The target is an Activator of Hsp90 ATPase 1 family protein from Streptococcus ferus, possibly a single domain of it: MKINIASKDQFYNLSIQYEVDENVDEVWQLIATNSGFAKWFPELKIEDRADQKVLVFEMADFREEMTVRSYSPQRQIAYDWAGATITFTIEEIARGSQLVFEERIPKHFGNEFSTPSKDMAGWLVQNECLSHLLNGEKLPEVKKLQQKWESYVQSHIGDGN

The starting design is a 63-residue minibinder: MRRRVRLRVLFAELLNDEDGPDAIYRLYLEVRDEDGEIFYKTVEKKGFFRFEYIFGRELEYNE

Modelled complex:
Amino acid sequence: MKINIASKDQFYNLSIQYEVDENVDEVWQLIATNSGFAKWFPELKIEDRADQKVLVFEMADFREEMTVRSYSPQRQIAYDWAGATITFTIEEIARGSQLVFEERIPKHFGNEFSTPSKDMAGWLVQNECLSHLLNGEKLPEVKKLQQKWESYVQSHIGDGN
Amino acid sequence: MRRRVRLRVLFAELLNDEDGPDAIYRLYLEVRDEDGEIFYKTVEKKGFFRFEYIFGRELEYNE
């Protein structure tokens, strides 16, 4: 994965770029449909409303709805993420697909229990899981992966404890 | 019936021998509502042990 973290104004911007063997249709099915979400981010689903799509986070009796900002099959999905914005962009390449993930996250994101570095690290974990799934590889041990990526992000932005 | 809450995971227990999207966790939660009332819940969730994105948001609580 090619990783870039930038700081501009009141936001950090995380960019993660990688190539997979699967074609754009298969990538889209995994990252932007409900059957796909079940495989890598089971708390999430997309629901249709009258004039828009919403992303729903649901865990037991706890729920949040977020606006889907872009839904262009095989090309791009984007949505709100608790004050941040998430974007996946897919491009066809000679052998498979290229994924570009972006998170634009406020420096004030979170509360006493969470930080921008924890959220960005979580998306690094999720994209590593996506890379493994899209290459037919065994999922990594995500708890150790979260600790690794938190340290990495904190070394770049300095928002530790 | 819907309240806006923030969560803290006090303890998480893995209930099956999985560590990916099929993992099942029992979570012991401290729940704080917008009025400052604190209560405790035990819940089960499927999926990764990653709860930091939960803490960065206010959620709707449906009893």

The site spans target helices bearing Trp40, Gly122 and Gln126, target strands bearing Phe57, Met59, Phe62 and Trp81, and target loops that include Glu43 and Asn111 to Ser114. The binder meets it with four strands and the long loop between its third and fourth. Every structure and binding effect here is computed, so however plausible, none is a measurement.

Each candidate is built on the running best and compared with it. Residues belong to the binder unless marked as the target's.

Up, down, or flat: binding after Phe11→Asp/Phe55→Ser/Glu60→Ile?

Prediction: Up, and this becomes the running best. In the long loop, Ser55 only grazes target Phe113 and Ser114, where phenylalanine packed, and the backbone hydrogen bond to target Asn111 passes to Gly56. Ile60 keeps the fourth strand's backbone bond to target Arg63, while position 11 in the first strand has no steady contact either way. These contacts do not readily explain the gain.

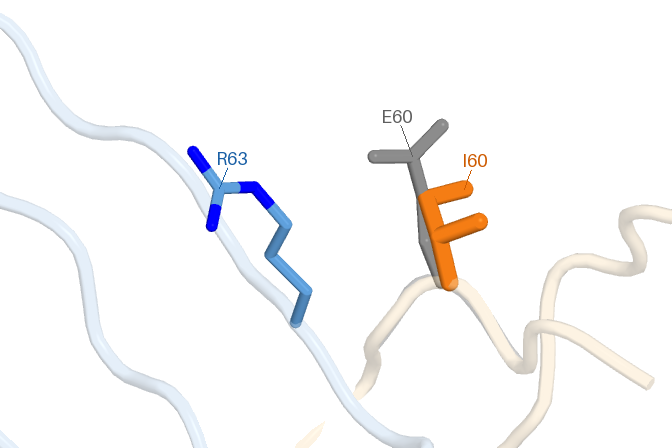
Glu60→Ile beside target Arg63, with the old side chain gray, the new one orange and target residues blue. Here and below, any dashes link polar atoms that lie close in one sampled model; the description keeps to bonds found in a majority of the models.

Would you rate Arg50→Asn/Leu59→Val as positive, negative, or null for affinity?

Prediction: Positive, most likely, and both substitutions carry forward. Asn50 in the long loop merely brushes target Gly122 and Gln126, to which arginine hydrogen-bonded. Val59 in the fourth strand still packs against target Phe57, Phe62 and Glu64, and Glu52 gains a salt bridge to target Lys118. Smaller side chains may let their neighbours settle better.

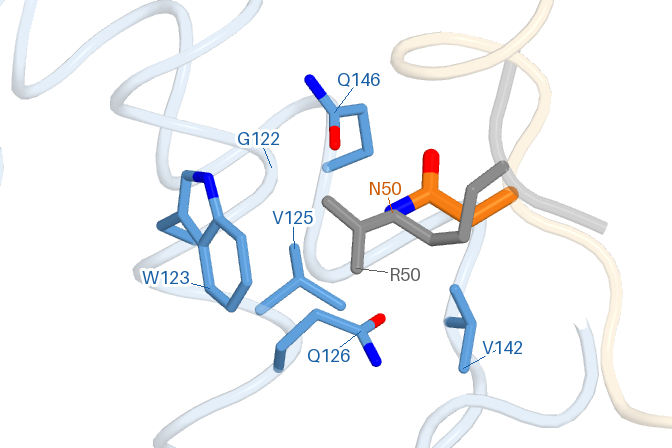
Arg50→Asn with target Gly122, Val125 and Gln126.

What verdict would you give Arg6→Leu/Ile54→Thr for binding the target?

Prediction: Strongly unfavourable; the running best stays. Arg6 in the first strand formed a salt bridge with target Glu112, and Ile54 in the long loop rested on target Met59. Leucine removes the charge and threonine shrinks the nonpolar surface. Either could matter, but no reliable bound arrangement emerges to show which.

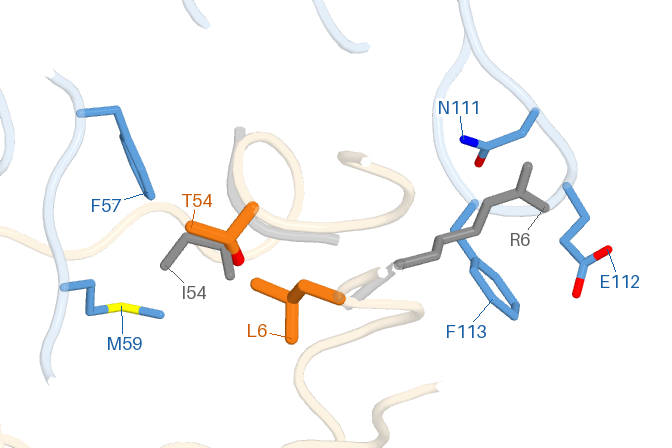
Arg6→Leu/Ile54→Thr laid onto the earlier design's pose, with target Met59, Glu112 and Phe113.

Up, down, or flat: binding after Val5→Trp/Asn50→Lys?

Prediction: Sharply down, so neither is kept. Val5 in the first strand sat against target Phe62, and Asn50 lay lightly against the helix around target Gln126. Both replacements are larger and may crowd the interface, though the complex is too uncertain for new contacts to be read.

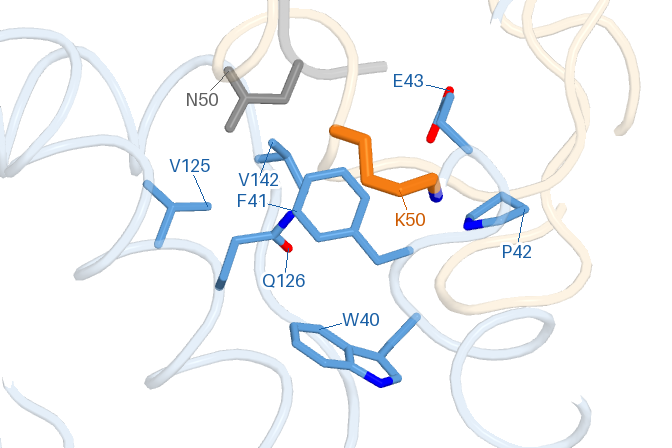
Asn50→Lys with target Trp40, Val125 and Gln126.

Is Lys45→Arg/Phe48→Pro/Ile60→Glu positive, negative, or null for affinity?

Prediction: Null, most likely, and the running best stands. Arg45 preserves the third strand's salt bridge to target Glu43. In the long loop, Pro48 retains only target Leu139 from a patch that included target Trp40 and Cys129, but Phe49 now reaches that tryptophan, perhaps compensating. Glu60 keeps its backbone bond despite lying near the like charge of target Glu64.

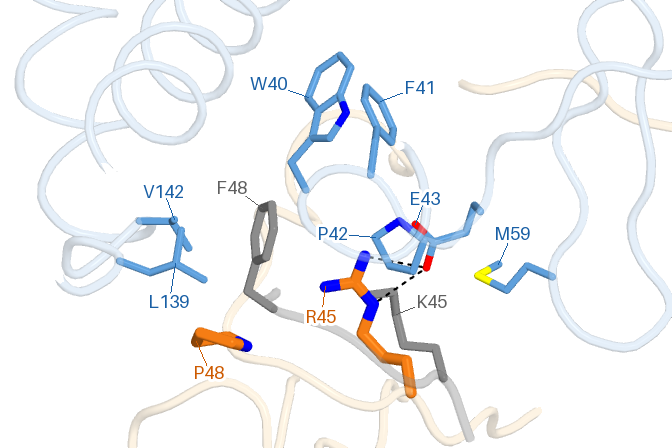
Phe48→Pro and Lys45→Arg with target Trp40, Glu43 and Leu139.

What verdict would you give Leu7→Phe/Phe48→Lys?

Prediction: Unfavourable; binding goes down and the pair is dropped. Phe7 in the first strand touches target Met59 as well as leucine's partner, target Phe62. Lys48, like proline, holds only target Leu139, but it brings a charge to a largely nonpolar patch, and no neighbour takes over the lost packing. That charge or the extra bulk at position 7 could be responsible.

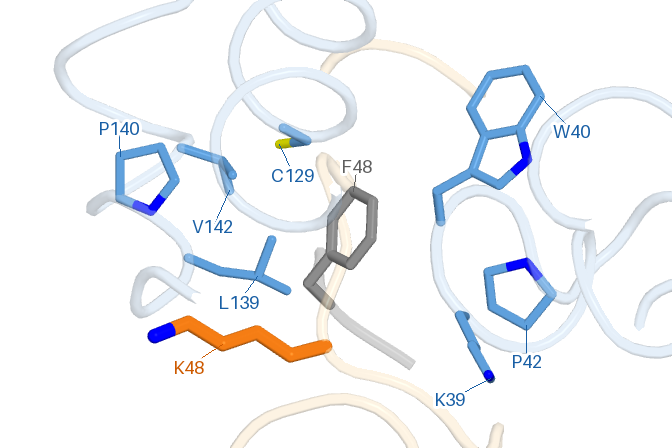
Phe48→Lys with target Trp40, Cys129 and Leu139.

Up, down, or flat: binding after Leu7→Lys/Arg8→Tyr?

Prediction: Far down, leaving the running best in place. Lys7 lies against target Met59 and Phe62, nonpolar partners that offer its charge little. Next along the strand, Tyr8 packs on target Phe113 as arginine did. Arg6 also loses its hold on target Asn111, Glu112 and Phe113, suggesting a disturbance of the first strand as a whole.

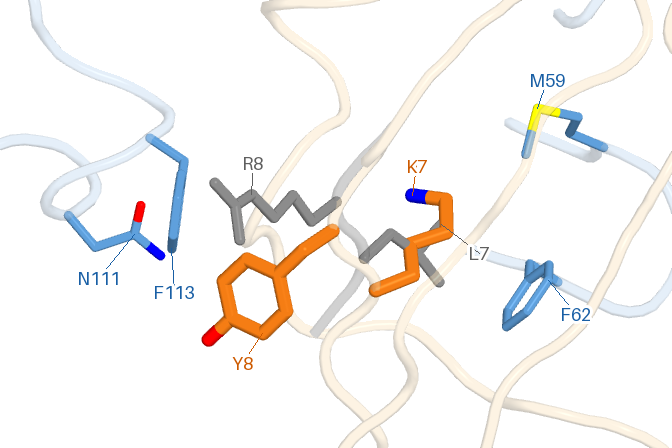
Leu7→Lys/Arg8→Tyr with target Met59, Phe62 and Phe113.

How would you rate Glu30→Asp/Asn62→Leu for affinity: positive, negative, or null?

Prediction: Null, most likely, so neither is adopted. Asp30 in the second strand gives up a faint contact with target Phe113. Leu62, ending the fourth strand, adds packing on target Arg63 and keeps the backbone bond to target Asp61. Such a bond needs no particular side chain, which may explain the tolerance.

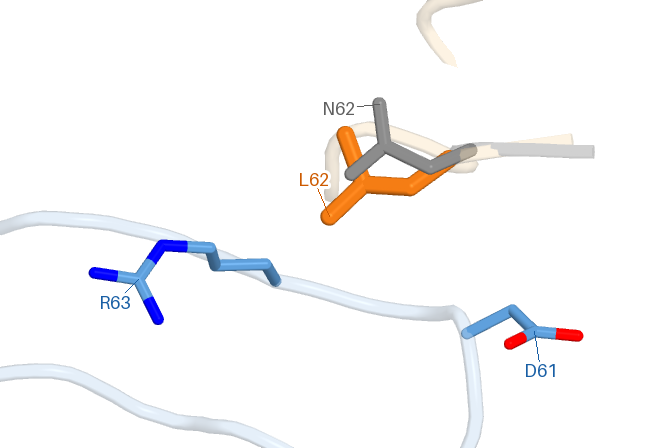
Asn62→Leu with target Asp61 and Arg63.

What verdict would you give Asp19→Asn/Val31→Ala for binding the target?

Prediction: Neutral; binding is flat and the running best is unchanged. Asp19, in a loop, only skimmed target Lys138 and Leu139, and asparagine makes no lasting contact. Ala31 in the second strand scarcely reaches target Phe62, which valine packed against. Both positions appear peripheral.

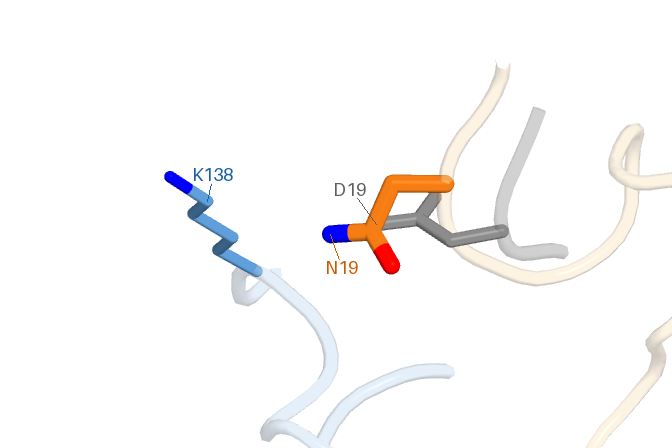
Asp19→Asn near target Lys138.

Up, down, or flat: binding after Phe48→Ile/Tyr53→Met?

Prediction: Up, giving a new running best. Ile48 keeps nonpolar contact with target Trp40, Cys129 and Leu139. Further along the loop, Met53 gives up tyrosine's hydrogen bond to target Glu43 and its contact with target Phe57, but packs among target Phe41, Trp81, Gly122 and Trp123. A flexible, unbranched chain may suit this aromatic pocket, although the two substitutions share the credit.

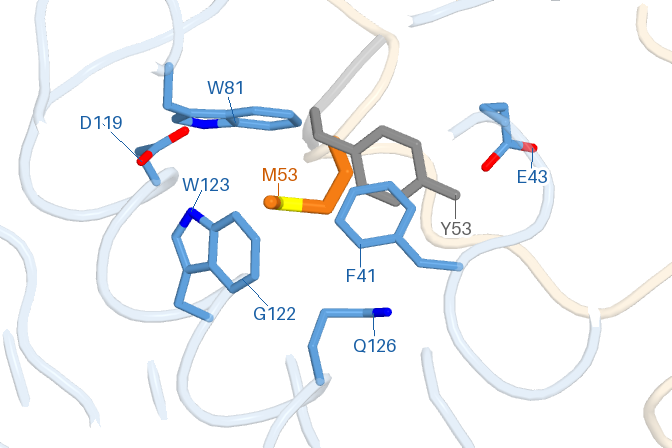
Tyr53→Met with target Phe41, Glu43, Trp81 and Trp123.

Would you rate Arg32→Lys/Glu52→Asp as positive, negative, or null for affinity?

Prediction: Positive, most likely, and both are kept. Two salt bridges disappear: the second strand's Arg32 to target Glu112, and the loop's Glu52 to target Lys118. Asp52 still touches that lysine and remains near the like charge of target Glu150. Meanwhile Asn50 gains hydrogen bonds to target Gln126 and the backbone of target Gly122, so the shorter acid may help the loop seat against the helix.

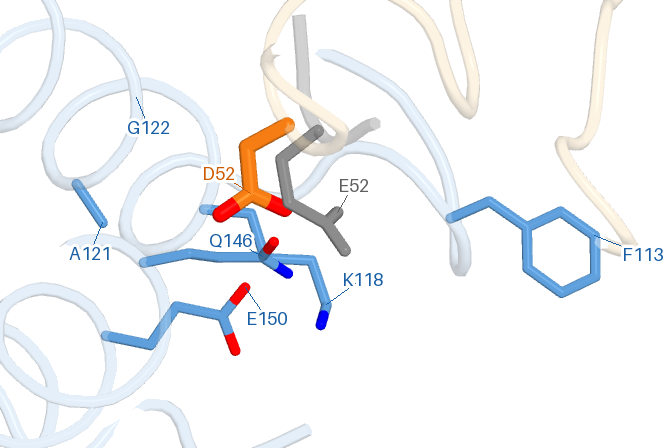
Glu52→Asp with target Lys118, Gly122 and Glu150.

What verdict would you give Met1→Ser/Leu27→Val/Asp52→Asn?

Prediction: Neutral; binding is flat and nothing carries forward. Asn52 replaces the like-charge encounter with a hydrogen bond to target Glu150. Val27 in the second strand loses target Met59, which Leu29 and Val43 pick up, and the first residue has no steady contact in either form. The changes may offset one another, or each may matter little.

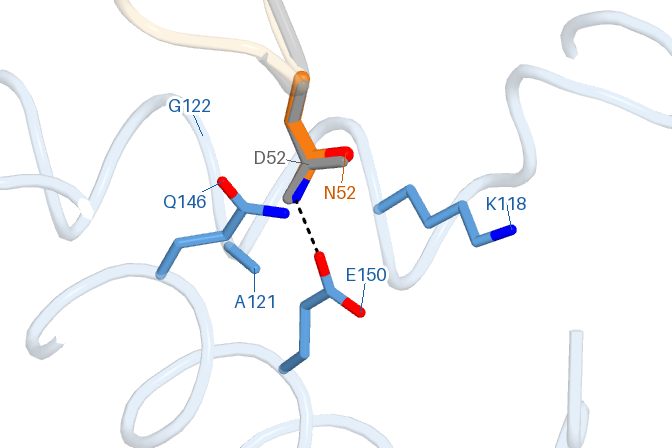
Asp52→Asn with target Lys118 and Glu150.

Up, down, or flat: binding after Leu7→Met/Leu27→Thr?

Prediction: Down, and the running best holds. Met7 keeps target Phe62 and adds target Phe57, while Thr27 still meets target Met59, now with a partly polar side chain. The long loop shifts too, with Asp52 leaving target Lys118. The contacts give no clear cause, though a poorer fit on this nonpolar surface is plausible.

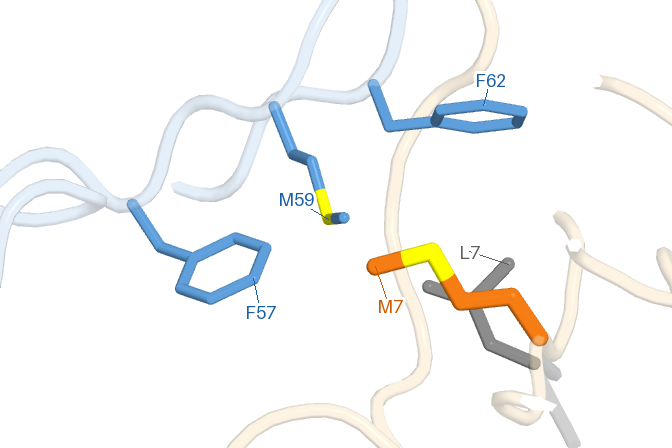
Leu7→Met with target Phe57, Met59 and Phe62.

Is Leu29→Tyr/Gly56→Tyr positive, negative, or null for affinity?

Prediction: Strongly negative, most likely, and both are discarded. In the second strand, Tyr29 moves from target Phe62 to target Met59, which Leu27 and Ile54 cease to touch. At the start of the fourth strand, Tyr56 loses glycine's backbone bond to target Asn111 and gains no steady contact. Large rings may simply not fit these places.

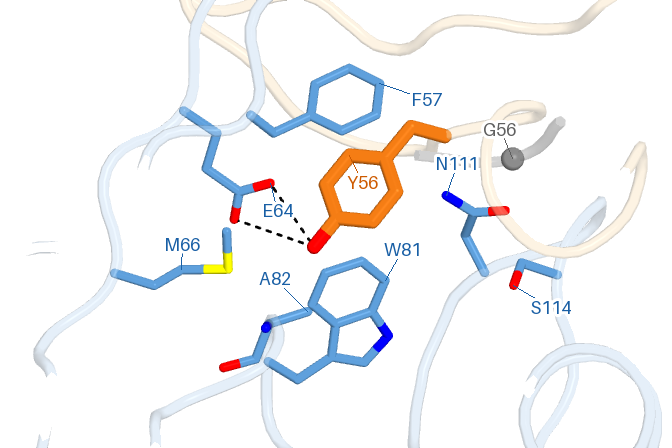
Gly56→Tyr with target Trp81, Asn111 and Ser114.

What verdict would you give Asp19→Gln/Lys45→Leu/Tyr61→Met for binding the target?

Prediction: Unfavourable; binding goes down and the running best remains. Leu45 loses the salt bridge to target Glu43, which both lysine and arginine could make, along with packing on target Met59. Met61 in the fourth strand keeps target Phe62 but lets go of target Asp61. Gln19 sheds only a marginal contact, so the other two are likelier causes.

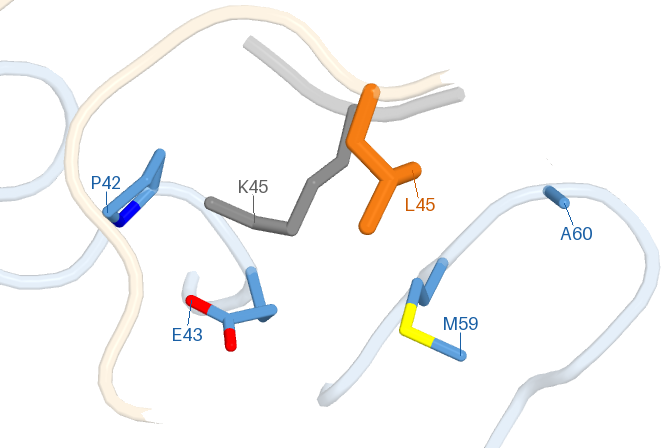
Lys45→Leu with target Glu43 and Met59.

Up, down, or flat: binding after Arg8→Leu/Arg57→Phe/Val59→Glu?

Prediction: Steeply down, so none is retained. Leu8 still touches target Phe113, and in the fourth strand Phe57 adds target Met66 to arginine's partners, target Phe57 and Trp81. Glu59, however, places an acid against target Phe57 and Phe62 and close to target Glu64. Burial and repulsion there could be costly, as could removing two arginines.

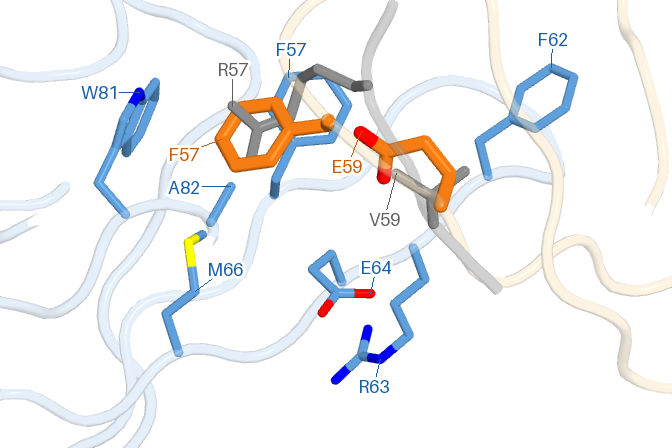
Arg57→Phe/Val59→Glu with target Phe57, Phe62, Glu64 and Trp81.

How would you rate Leu7→Arg/Met53→Leu/Gly56→Thr for affinity: positive, negative, or null?

Prediction: Heavily negative, most likely; the running best stays. Arg7 sets a charge against target Phe62, and Thr56 loses the backbone bond to target Asn111, as does the side-by-side pairing of that residue with Glu58, whose hydrogen bond also goes. Leu53 keeps all of methionine's partners. Positions 7 and 56 are therefore the stronger suspects, echoing the earlier lysine and tyrosine there.

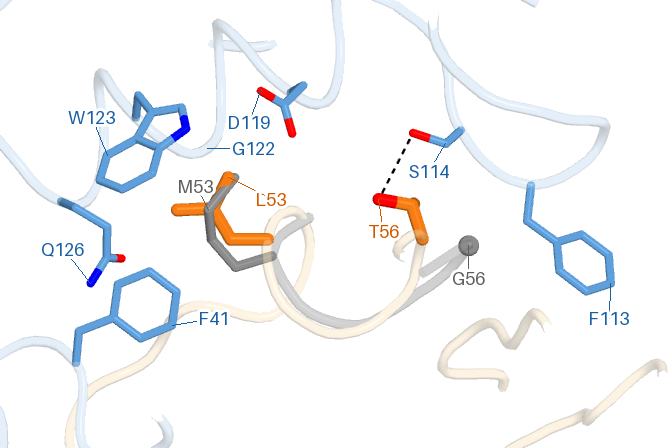
Met53→Leu/Gly56→Thr with target Phe41, Ser114 and Trp123.

What verdict would you give Arg6→Lys/Arg8→Lys/Ile60→Thr?

Prediction: Neutral; binding is flat and the candidate is set aside. Lys6 maintains the salt bridge to target Glu112, Lys8 packs on target Phe113, and Thr60 keeps the backbone bond to target Arg63. A long, basic side chain seems sufficient at positions 6 and 8.

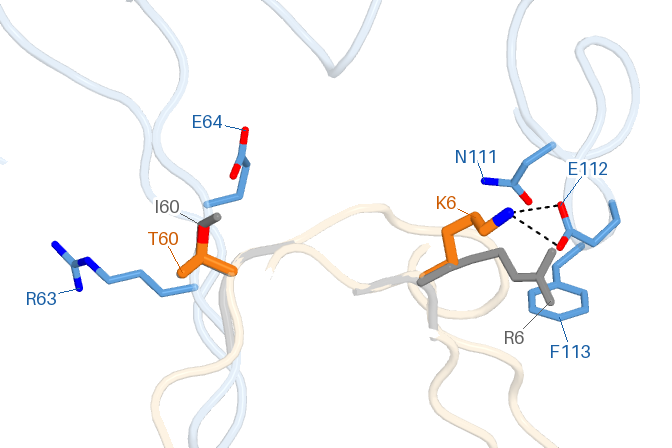
Arg6→Lys and Ile60→Thr with target Arg63, Glu112 and Phe113.

Up, down, or flat: binding after Phe49→Tyr/Arg57→Lys?

Prediction: Down, and neither is taken up. Tyr49 in the long loop grazes target Val142 just as phenylalanine did, and Lys57 retains target Phe57 and Trp81. Asn50, though, loses its hydrogen bond to target Gly122 and its packing on target Val125 and Gln126. The loop may be less well seated, or arginine's flat head may suit the aromatic rings better.

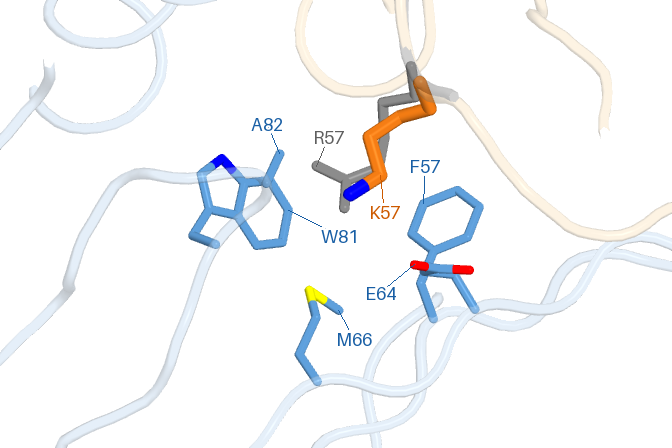
Arg57→Lys with target Phe57, Glu64 and Trp81.

The overall best is the candidate that introduced Arg32→Lys/Glu52→Asp. It also carries Phe11→Asp/Phe48→Ile/Arg50→Asn/Tyr53→Met/Phe55→Ser/Leu59→Val/Glu60→Ile, has a confidently modelled interface, and is predicted to bind far better than the start.

Its sequence is: MRRRVRLRVLDAELLNDEDGPDAIYRLYLEVKDEDGEIFYKTVEKKGIFNFDMISGREVIYNE

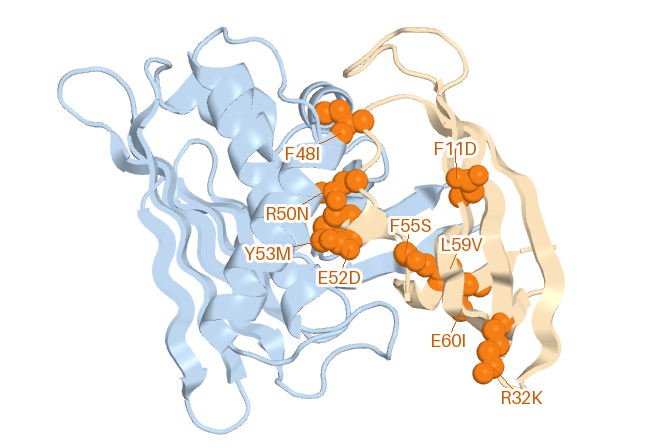
The whole final complex, with the target pale blue, the binder pale orange and side chains that differ from the start as orange spheres.

Because substitutions always came in groups, what this target wants at any one position is an inference. The predictions favour moderately sized nonpolar side chains around target Met59 and Phe62, supplied by Val5, Leu7, Leu27, Leu29, Ile54 and Val59, with Tyr61 alongside. In the long loop they favour Ile48 against target Trp40 and Leu139, Met53 in the pocket of target Phe41, Trp81 and Trp123, and short polar residues at 50 and 52, where Asn50 can hydrogen-bond to the helix.

They also favour basic residues at 6, 8 and 45, facing target Glu112, Phe113 and Glu43 respectively, arginine at 57, and glycine at 56 beside target Asn111. Positions 60 and 62 bond through the backbone and accept varied side chains. The changes to avoid, on these predictions, are charges at 7, 48 or 59, large rings at 5, 7 or 29, a side chain at 56, and loss of the positive charge at 6, 8 or 45.